Researcher: The target is a YjbQ family protein from Thermoprotei: MRILKQEDFFIVTHGPTKLFDITERVAEIAKDIDIGLVNVFSKGSTGGLVVLPRDSNTIENYEKDLWKLIPIYGWRHPGNAYAHLRSSLIGTSINVIVEKGKLLLPPRNGIFFLENQFTNARRRHILVTIIVE

The starting antibody Fv, numbered sequentially along each chain, is: VH: DVQLQESGPSLVKPSQTLSLTCSVTGDSITNDDWSWIRKFPGNRLEYMGYVDDEGEAEYNPSLKSRISITRDTSKNQYYLDLNSVTTEDTATYYCANIALDYWGQGTLVTVSA VL: DIVLTQSPATLSVTPGNSVSLSCRASQSVFNDLHWYQQKSHESPRLLIKAASERASGIPSRFSGSGSGTDFTLSINSVETEDFGMYFCQQFVSKLTTFGGGTKLEIK

Predicted structure:
């Protein structure tokens, strides 16, 4: 196995609990790959990566429902503990297969960055590494 | 509301360091990332770099050997230092947040002997 | 490095007429393309974010369209306060870049 390509990109986010669709950015990096493993890595411990249906209603419901699962309060470490806990449970890295230049995602699904931090604006660094045989 | 104000000298001699301050009011600077932008004569905008919520900076490669962007959270201020200036550094300098939706008024800095 | 090329460099218009300003990116910026207005002796003001969303307080005569590499700012029925510089900008690259600008001036 070898790293064929490693590229990065940036997004400006706001939070908390907002999803940012990065599917096309990842797909552009992977478009010329016949078969490989695409690792997507979010640099930082207060954001996460998820695969979800891309329709706006699903995204809106996910954003609201995440507060039920990991609320802002009630944690032993005050401050932004909720953001680190969400990021730890969800994960800051995902793997997606590319085949014939297409990401093998469930139908109508995309790759999303989840901003867990209370912030007016943040610049987030996303690394994409493609590994081939 | 967030307000930004640049301060510093309006005239700097060649080979000296240009030092500017941005004072932020209406929010803590820890809640955003903060930029410096300059506008040359002839209306060209150049993004110079930013400092993040952890105090780490990223710089335009064309300036990387000469530029420093830092912050002081206790004063709610961030700073630009540009070393070894020439007349080509004459510009209006702006501070702004990372999303570029809040801008200072700008300060004209002229570099001449 | 993502280059944004604006055209035309200067656009002369009689107030009341409509205009379109172009911004082309050297590679896809998806919908991450933003428009700014800068009048003489003022700071840049955000007009349009994410290709098509008007910023708060921006009159409806301003609209944006496009995706990928080709973007347009439209001003319907130009008013005298609209004259000045217009810049496009993107957040996709490690450091943001601006277009070279279009000067909108009275004919």
């Amino acid at each position: 196995m070898r790293i064929l390509k490693q590229e990065d990109f940036f997004i400006v986010t706001h939070g908390p609990t907002k999803l940012f669709d990065i599917t096309e950015r990842v797909a552009e990096i992977a478009k010329d790959i016949d078969i490989g493993l695409v690792n997507v890595f979010s640099k930082g411990s207060t954001g996460g990566l998820v695969v979800l249906p891309r329709d706006s209603n699903t995204i809106e419901n996910y954003e609201k429902d995440l507060w039920k699962l990991i609320p802002i309060y009630g944690w032993r470490h005050p401050g932004n503990a909720y953001a680190h806990l969400r990021s730890s449970l969800i994960g800051t890295s995902i793997n997606v297969i590319v085949e014939k230049g297409k990401l093998l995602l469930p139908p109508r699904n995309g790759i999303f960055f989840l901003e867990n931090q209370f912030t007016n604006a943040r610049r987030r660094h996303i690394l994409v590494t493609i590994i081939v045989e | 509301d967030v307000q930004l104000q640049e301060s510093g000298p309006s005239l700097v001699k060649p080979s000296q360091t240009l030092s500017l301050t941005c004072s932020v009011t209406g929010d803590s600077i820890t809640n955003d990332d903060w930029s410096w932008i300059r506008k040359f004569p002839g209306n060209r905008l150049e993004y110079m770099g930013y400092v993040d919520d952890e105090g780490e900076a990223e710089y335009n490669p064309s300036l990387k050997s000469r530029i420093s962007i830092t912050r002081d959270t206790s004063k709610n201020q961030y700073y630009l230092d540009l070393n070894s200036v020439t007349t080509e550094d004459t510009a209006t300098y702006y501070c702004a947040n990372i999303a570029l939706d809040y801008w200072g008024q700008g300060t004209l800095v002229t570099v001449s002997a | 490095d993502i280059v944004l090329t604006q055209s035309p460099a200067t656009l002369s218009v009689t107030p009341g007429n409509s205009v379109s300003l172009s911004c082309r990116a050297s590679q896809s910026v998806f919908n991450d393309l933003h428009w700014y207005q800068q009048k003489s002796h003022e700071s840049p003001r955000l007009l349009i974010k994410a290709a098509s969303e008007r910023a708060s307080g921006i009159p409806s005569r301003f609209s944006g369209s496009g995706s990928g590499t080709d973007f347009t700012l439209s001003i319907n029925s130009v008013e005298t306060e609209d004259f000045g510089m217009y810049f496009c900008q993107q957040f996709v690259s490690k450091l943001t870049t601006f277009g070279g600008g279009t000067k909108l001036e009275i004919k």

Modeller: All structures and effects on binding here are computed predictions, not measurements.

Researcher: What does heavy Asp53→Gln + light Asp32→Ser + light Leu95→Tyr do?

Modeller: The aspartates form salt bridges with target Arg122 and Arg25 respectively, while the leucine grazes target Arg123. Predicted affinity falls sharply, and no reliable pose emerges. Removing two negative charges that face arginines may be responsible.

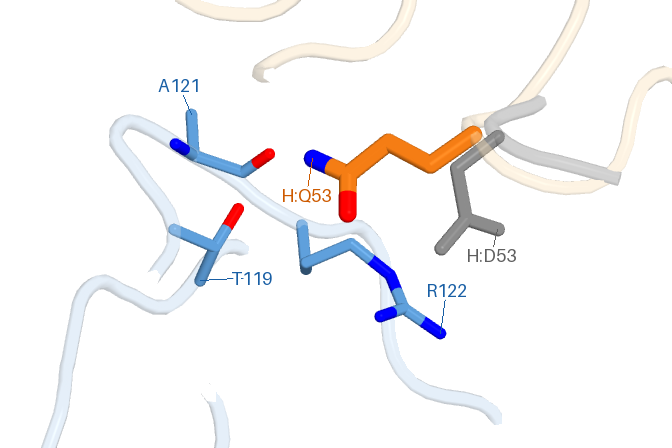
Heavy Asp53→Gln overlaid on the earlier pose, with the old side chain gray, the new orange, and target Thr119, Ala121 and Arg122 blue. Dashes in these pictures mark polar contacts in a single prediction; the description keeps to bonds found in a majority of the models.

Researcher: And heavy Tyr50→Phe + heavy Asp53→Ser + light Phe91→Tyr?

Modeller: The original residues meet target Arg123, Arg122 and Val12, in that order. The modelled interaction gets much weaker. Without a dependable pose, I can only suspect the lost charge or a hydroxyl added beside nonpolar Val12.

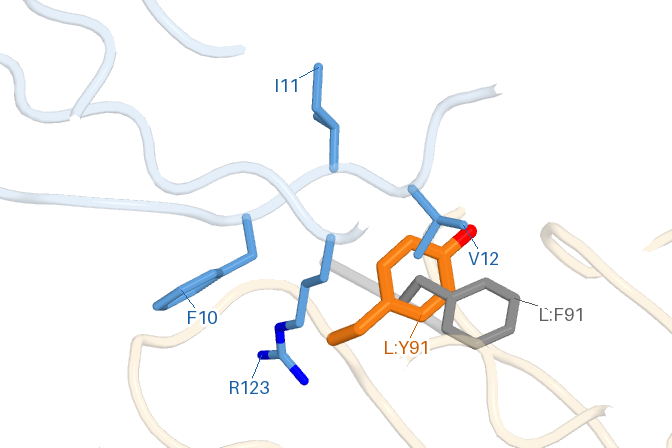
Light Phe91→Tyr with target Phe10, Ile11, Val12 and Arg123.

Researcher: What about heavy Asn31→Thr + heavy Tyr50→Thr + light Phe30→Trp?

Modeller: The asparagine's backbone hydrogen-bonds to target Thr119 and Asn120, the tyrosine rests against target Arg123, and the phenylalanine covers the target's helical Glu24, Arg25 and Glu28. This mutant is predicted to diminish binding greatly. Its contacts are uncertain, but threonine may be too short to replace the ring against Arg123.

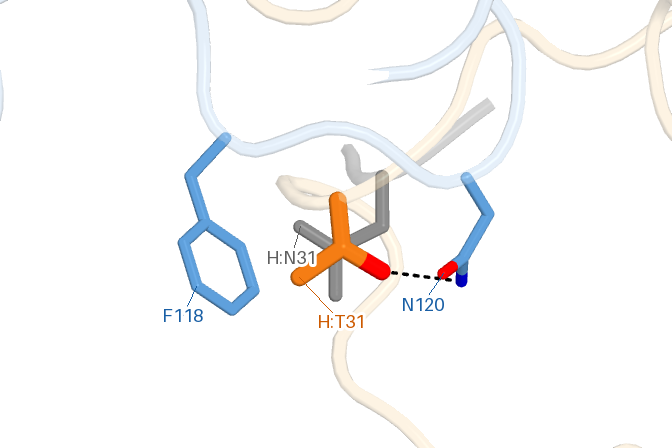
Heavy Asn31→Thr with target Phe118 and Asn120.

Researcher: How does heavy Asp33→Ala + heavy Asp53→Arg + light Phe30→Trp fare?

Modeller: Heavy Asp33 hydrogen-bonds to target Arg123's backbone, heavy Asp53 pairs with target Arg122, and light Phe30 lies on the helix. Predicted affinity drops steeply, leaving no credible pose. Alanine cannot make that side-chain bond, and the new arginine could repel Arg122.

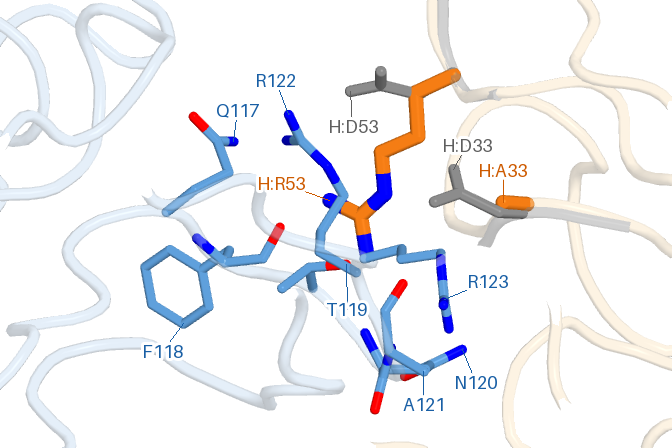
Heavy Asp53→Arg + heavy Asp33→Ala overlaid on the earlier pose, with target Gln117 through Arg123.

Researcher: And heavy Asp27→Ile + heavy Asp32→Asn + heavy Ile98→Asn?

Modeller: Heavy Asp27 hydrogen-bonds to target Asn120. The other two touch target Ala121, with the isoleucine also reaching target Arg123. Modelled binding is far weaker and the placement unclear. Trading a hydrogen-bonding group for hydrocarbon, and the reverse, plausibly mismatches both spots.

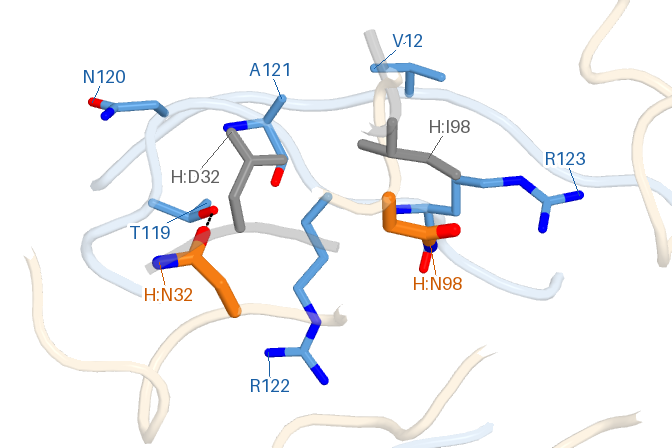
Heavy Ile98→Asn + heavy Asp32→Asn with target Val12 and Thr119 through Arg123.

Researcher: What happens with heavy Asp27→Tyr + light Phe30→Leu + light Phe91→Tyr?

Modeller: These positions contact the target's Asn120, helix and Val12 respectively. The modelled interaction weakens severely, with no trustworthy structure. Losing the aspartate's hydrogen bond could contribute, though its effect isn't isolated.

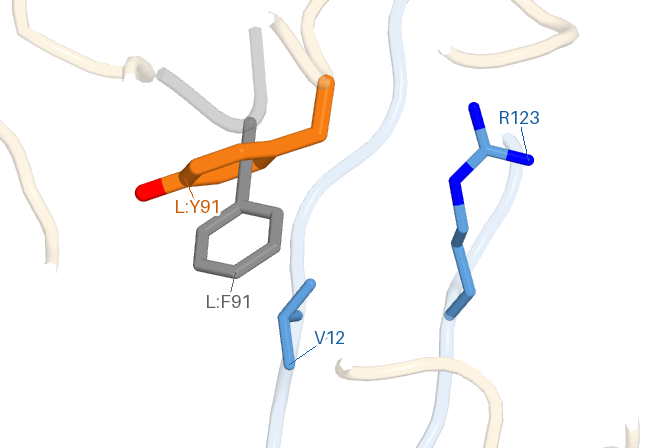
Light Phe91→Tyr with target Val12 and Arg123.

Researcher: And light Phe30→Tyr + light Ser93→Ala + light Leu95→Arg?

Modeller: The phenylalanine sits on the target helix, the serine's backbone bonds to target Arg123, and the leucine brushes that arginine. Predicted affinity falls a long way. The pose is unresolved, but a positive charge near Arg123 may be unfavorable.

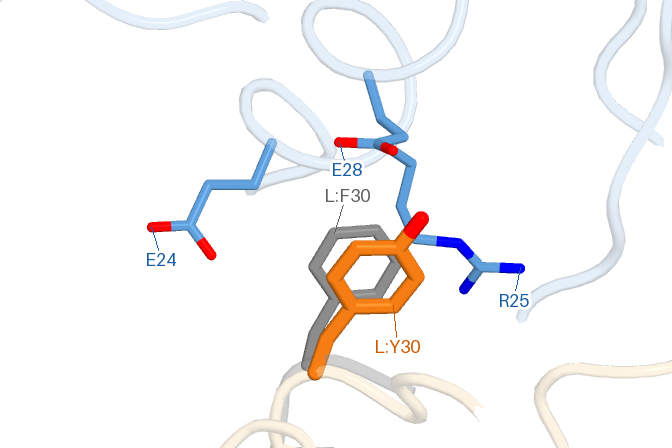
Light Phe30→Tyr with target Glu24, Arg25 and Glu28.

Researcher: What of heavy Asp27→Asn + heavy Ile98→Met + light Phe30→Val?

Modeller: On the target, the aspartate bonds to Asn120, the isoleucine contacts Ala121 and Arg123, and the phenylalanine meets the helix. The set is predicted to diminish binding substantially, and there are no reliable contacts to explain why.

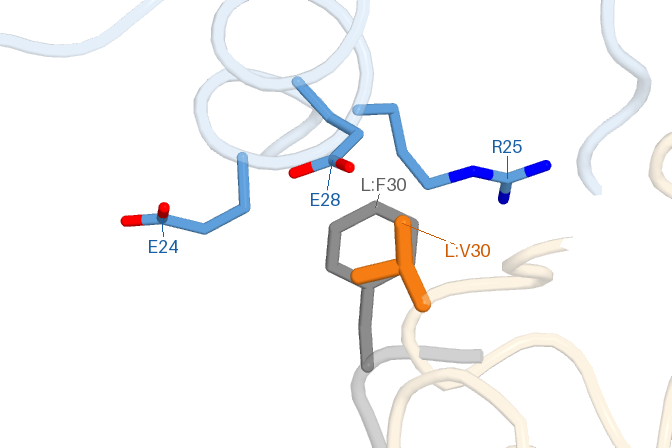
Light Phe30→Val with target Glu24, Arg25 and Glu28.

Researcher: And heavy Asp32→Lys + heavy Asp33→Gly + light Lys94→Asn?

Modeller: The aspartates meet target Ala121 and Arg123 respectively. The lysine lies against target Phe10 and bonds to Arg123 through its backbone. Modelled binding gets much weaker, with no settled pose, so the starting design remains the current lead. A more positive heavy loop probably suits this arginine-bearing strand poorly.

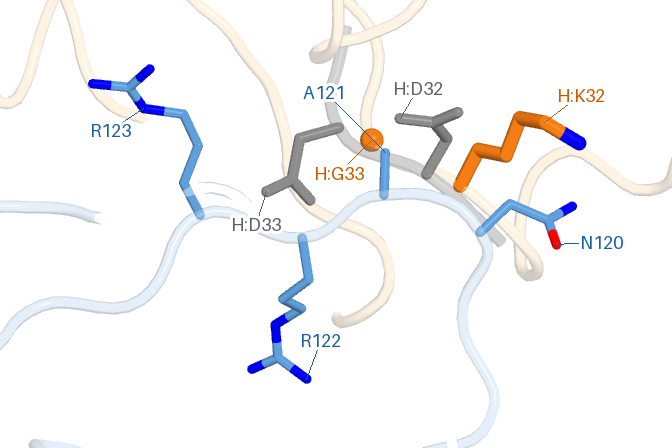
Heavy Asp32→Lys + heavy Asp33→Gly with target Asn120 through Arg123.

Researcher: What about light Phe30→Val + light Ser93→Gly + light Lys94→Arg?

Modeller: The phenylalanine covers the target helix, the other two make backbone bonds to target Arg123, and the lysine also touches target Phe10. Predicted affinity rises, and this mutant becomes the current lead.

Light Arg94 keeps the lysine's contacts and adds a salt bridge to target Asp8, while glycine preserves its backbone bond. Valine touches target Glu24 and Arg25 but not Glu28, and light Asp32 loses its bridge to Arg25. Arginine's longer reach may explain the gain, though the mutations came together.

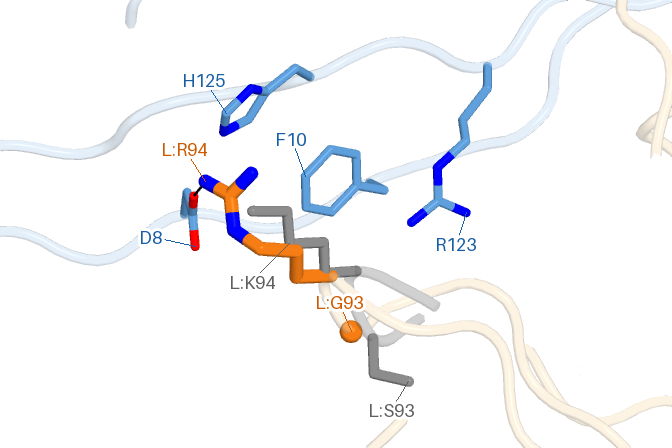
Light Lys94→Arg + light Ser93→Gly with target Asp8, Phe10, Arg123 and His125.

Researcher: How does heavy Asp33→Tyr + heavy Ile98→Leu + light Gly93→Asp compare?

Modeller: In the current lead, all three contact target Arg123. The aspartate also forms a salt bridge with target Arg122, and the isoleucine touches target Ala121 and Arg122. The modelled interaction becomes far weaker and its geometry uncertain. Tyrosine removes a complementary charge and may crowd the strand.

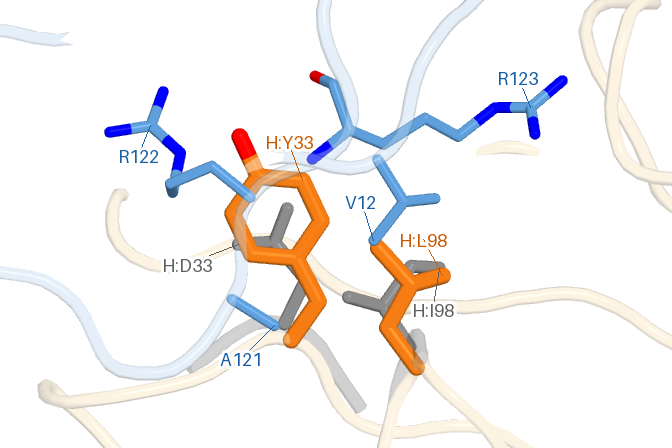
Heavy Ile98→Leu + heavy Asp33→Tyr overlaid on the earlier pose, with target Val12 and Ala121 through Arg123.

Researcher: And heavy Asp53→Thr + heavy Ala99→Lys + light Gly93→Phe?

Modeller: The aspartate pairs with target Arg122, the alanine skims target Val12 and Ala121, and the glycine bonds to target Arg123. Predicted affinity plunges, without a convincing pose. Either the lost salt bridge or added bulk at two small positions could matter.

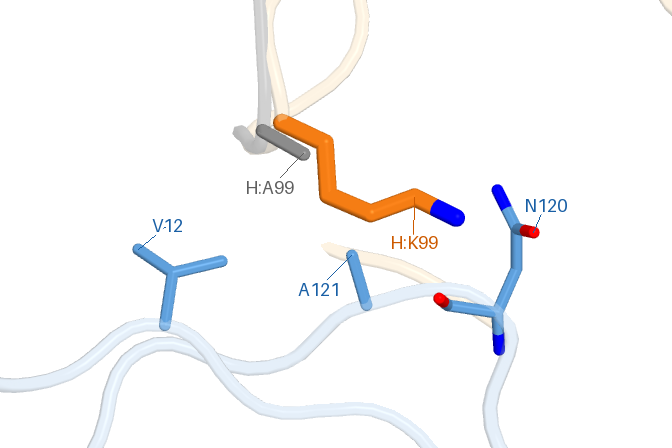
Heavy Ala99→Lys overlaid on the earlier pose, with target Val12, Asn120 and Ala121.

Researcher: What does heavy Asp32→Ser + light Val92→Ile + light Gly93→Ser do?

Modeller: The aspartate rests on target Asn120 and Ala121, the valine bonds backbone to backbone with target Phe10, and the glycine bonds to target Arg123. This combination is predicted to boost binding and is carried forward as the current lead.

Both backbone bonds persist, light Ile92 gains contacts with target Phe9 and Arg25, and light Asp32 recovers its bridge to Arg25. Heavy Ser32 makes only glancing contact. Isoleucine's extra carbon plausibly improves the fit, but cannot be credited alone.

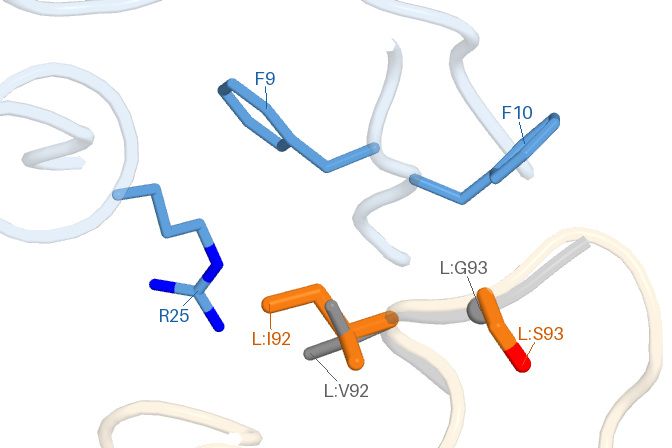
Light Val92→Ile + light Gly93→Ser with target Phe9, Phe10 and Arg25.

Researcher: And heavy Asp33→Gly + light Phe91→Ile + light Arg94→Gly?

Modeller: On the target, the aspartate engages Ala121 through Arg123, the phenylalanine Val12 and Arg123, and the arginine Asp8, Phe10 and Arg123. Modelled binding weakens drastically, and new contacts can't be assigned. The glycines remove two interacting side chains and may loosen their loops.

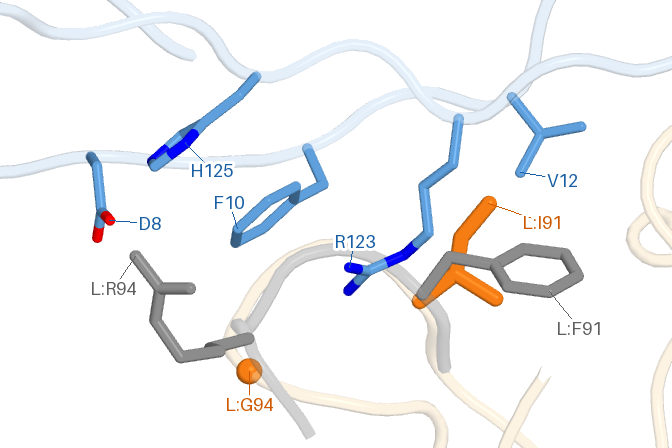
Light Phe91→Ile + light Arg94→Gly with target Asp8, Phe10, Val12, Arg123 and His125.

Researcher: What about light Val30→Phe + light Phe91→Gly + light Thr96→Pro?

Modeller: The valine now touches target Glu24, Arg25 and Glu28, the phenylalanine meets target Val12 and Arg123, and the threonine grazes Arg123. Predicted affinity is essentially unchanged, so the current lead stays.

Light Phe30 covers the same helix residues. Glycine keeps the backbone bond to Arg123 but gives up Val12, and light Asp32's salt bridge disappears. Proline presses against Arg123, perhaps offsetting those losses.

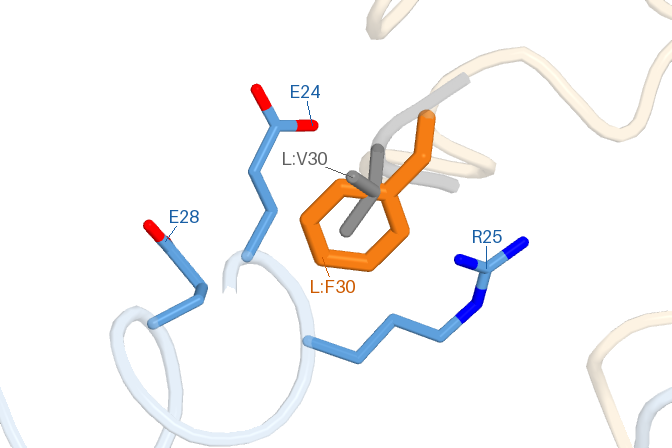
Light Val30→Phe with target Glu24, Arg25 and Glu28.

Researcher: And heavy Ser32→Lys + light Phe91→Trp + light Ser93→Met?

Modeller: Heavy Ser32 brushes target Thr119 through Ala121. Both light residues make backbone bonds to target Arg123, and the phenylalanine touches target Val12. The modelled interaction gets much weaker, with no dependable pose. All three side chains grow, so crowding is plausible.

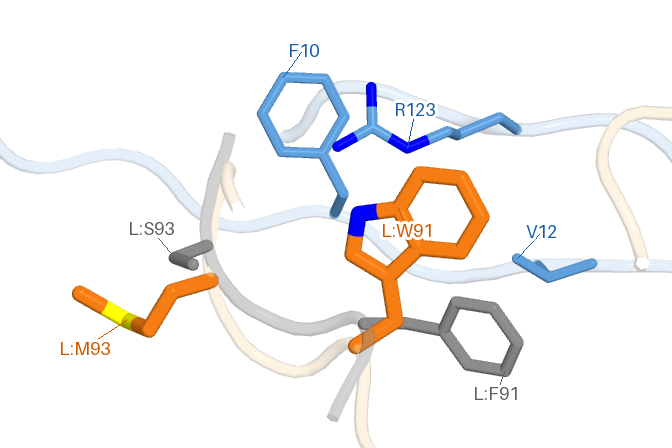
Light Phe91→Trp + light Ser93→Met with target Phe10, Val12 and Arg123.

Researcher: Which design comes out best overall?

Modeller: The one carrying heavy Asp32→Ser + light Phe30→Val + light Val92→Ile + light Lys94→Arg. Its predicted binding is far stronger than the starting design's, with moderate confidence in the interface: VH: DVQLQESGPSLVKPSQTLSLTCSVTGDSITNSDWSWIRKFPGNRLEYMGYVDDEGEAEYNPSLKSRISITRDTSKNQYYLDLNSVTTEDTATYYCANIALDYWGQGTLVTVSA VL: DIVLTQSPATLSVTPGNSVSLSCRASQSVVNDLHWYQQKSHESPRLLIKAASERASGIPSRFSGSGSGTDFTLSINSVETEDFGMYFCQQFISRLTTFGGGTKLEIK

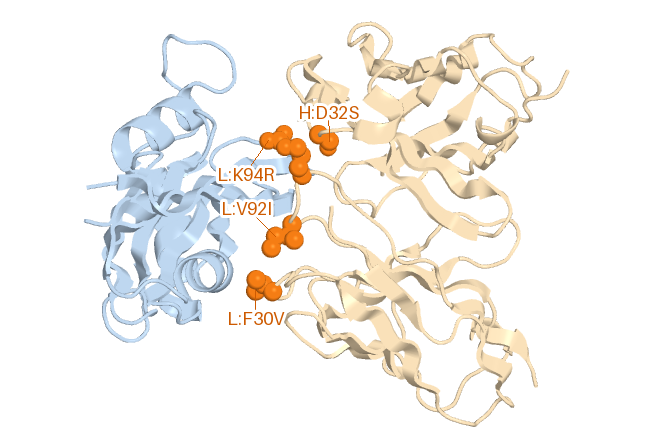
The final complex, with the target pale blue, the binder pale orange and side chains that differ from the start as orange spheres.

Researcher: What does this target want from a binder?

Modeller: The predictions favor acidic heavy Asp33 and Asp53 beside target Arg122, with aromatic heavy Tyr50 and hydrophobic heavy Ile98 against target Arg123. Polar heavy Asp27 and the backbone of heavy Asn31 hold the target's Asn120 loop. Light residues 91 to 94 supply backbone hydrogen bonds, preferably with isoleucine at 92 against target Phe9 and arginine at 94 reaching target Asp8. Light position 30 can accommodate valine or phenylalanine, and light Asp32's salt bridge appears dispensable in some combinations.

The predictions discourage removing those three heavy aspartates, adding positive charge near target Arg122 and Arg123, and enlarging light residues 91 or 93 beyond phenylalanine and serine. Each preference is inferred from mutations made in groups.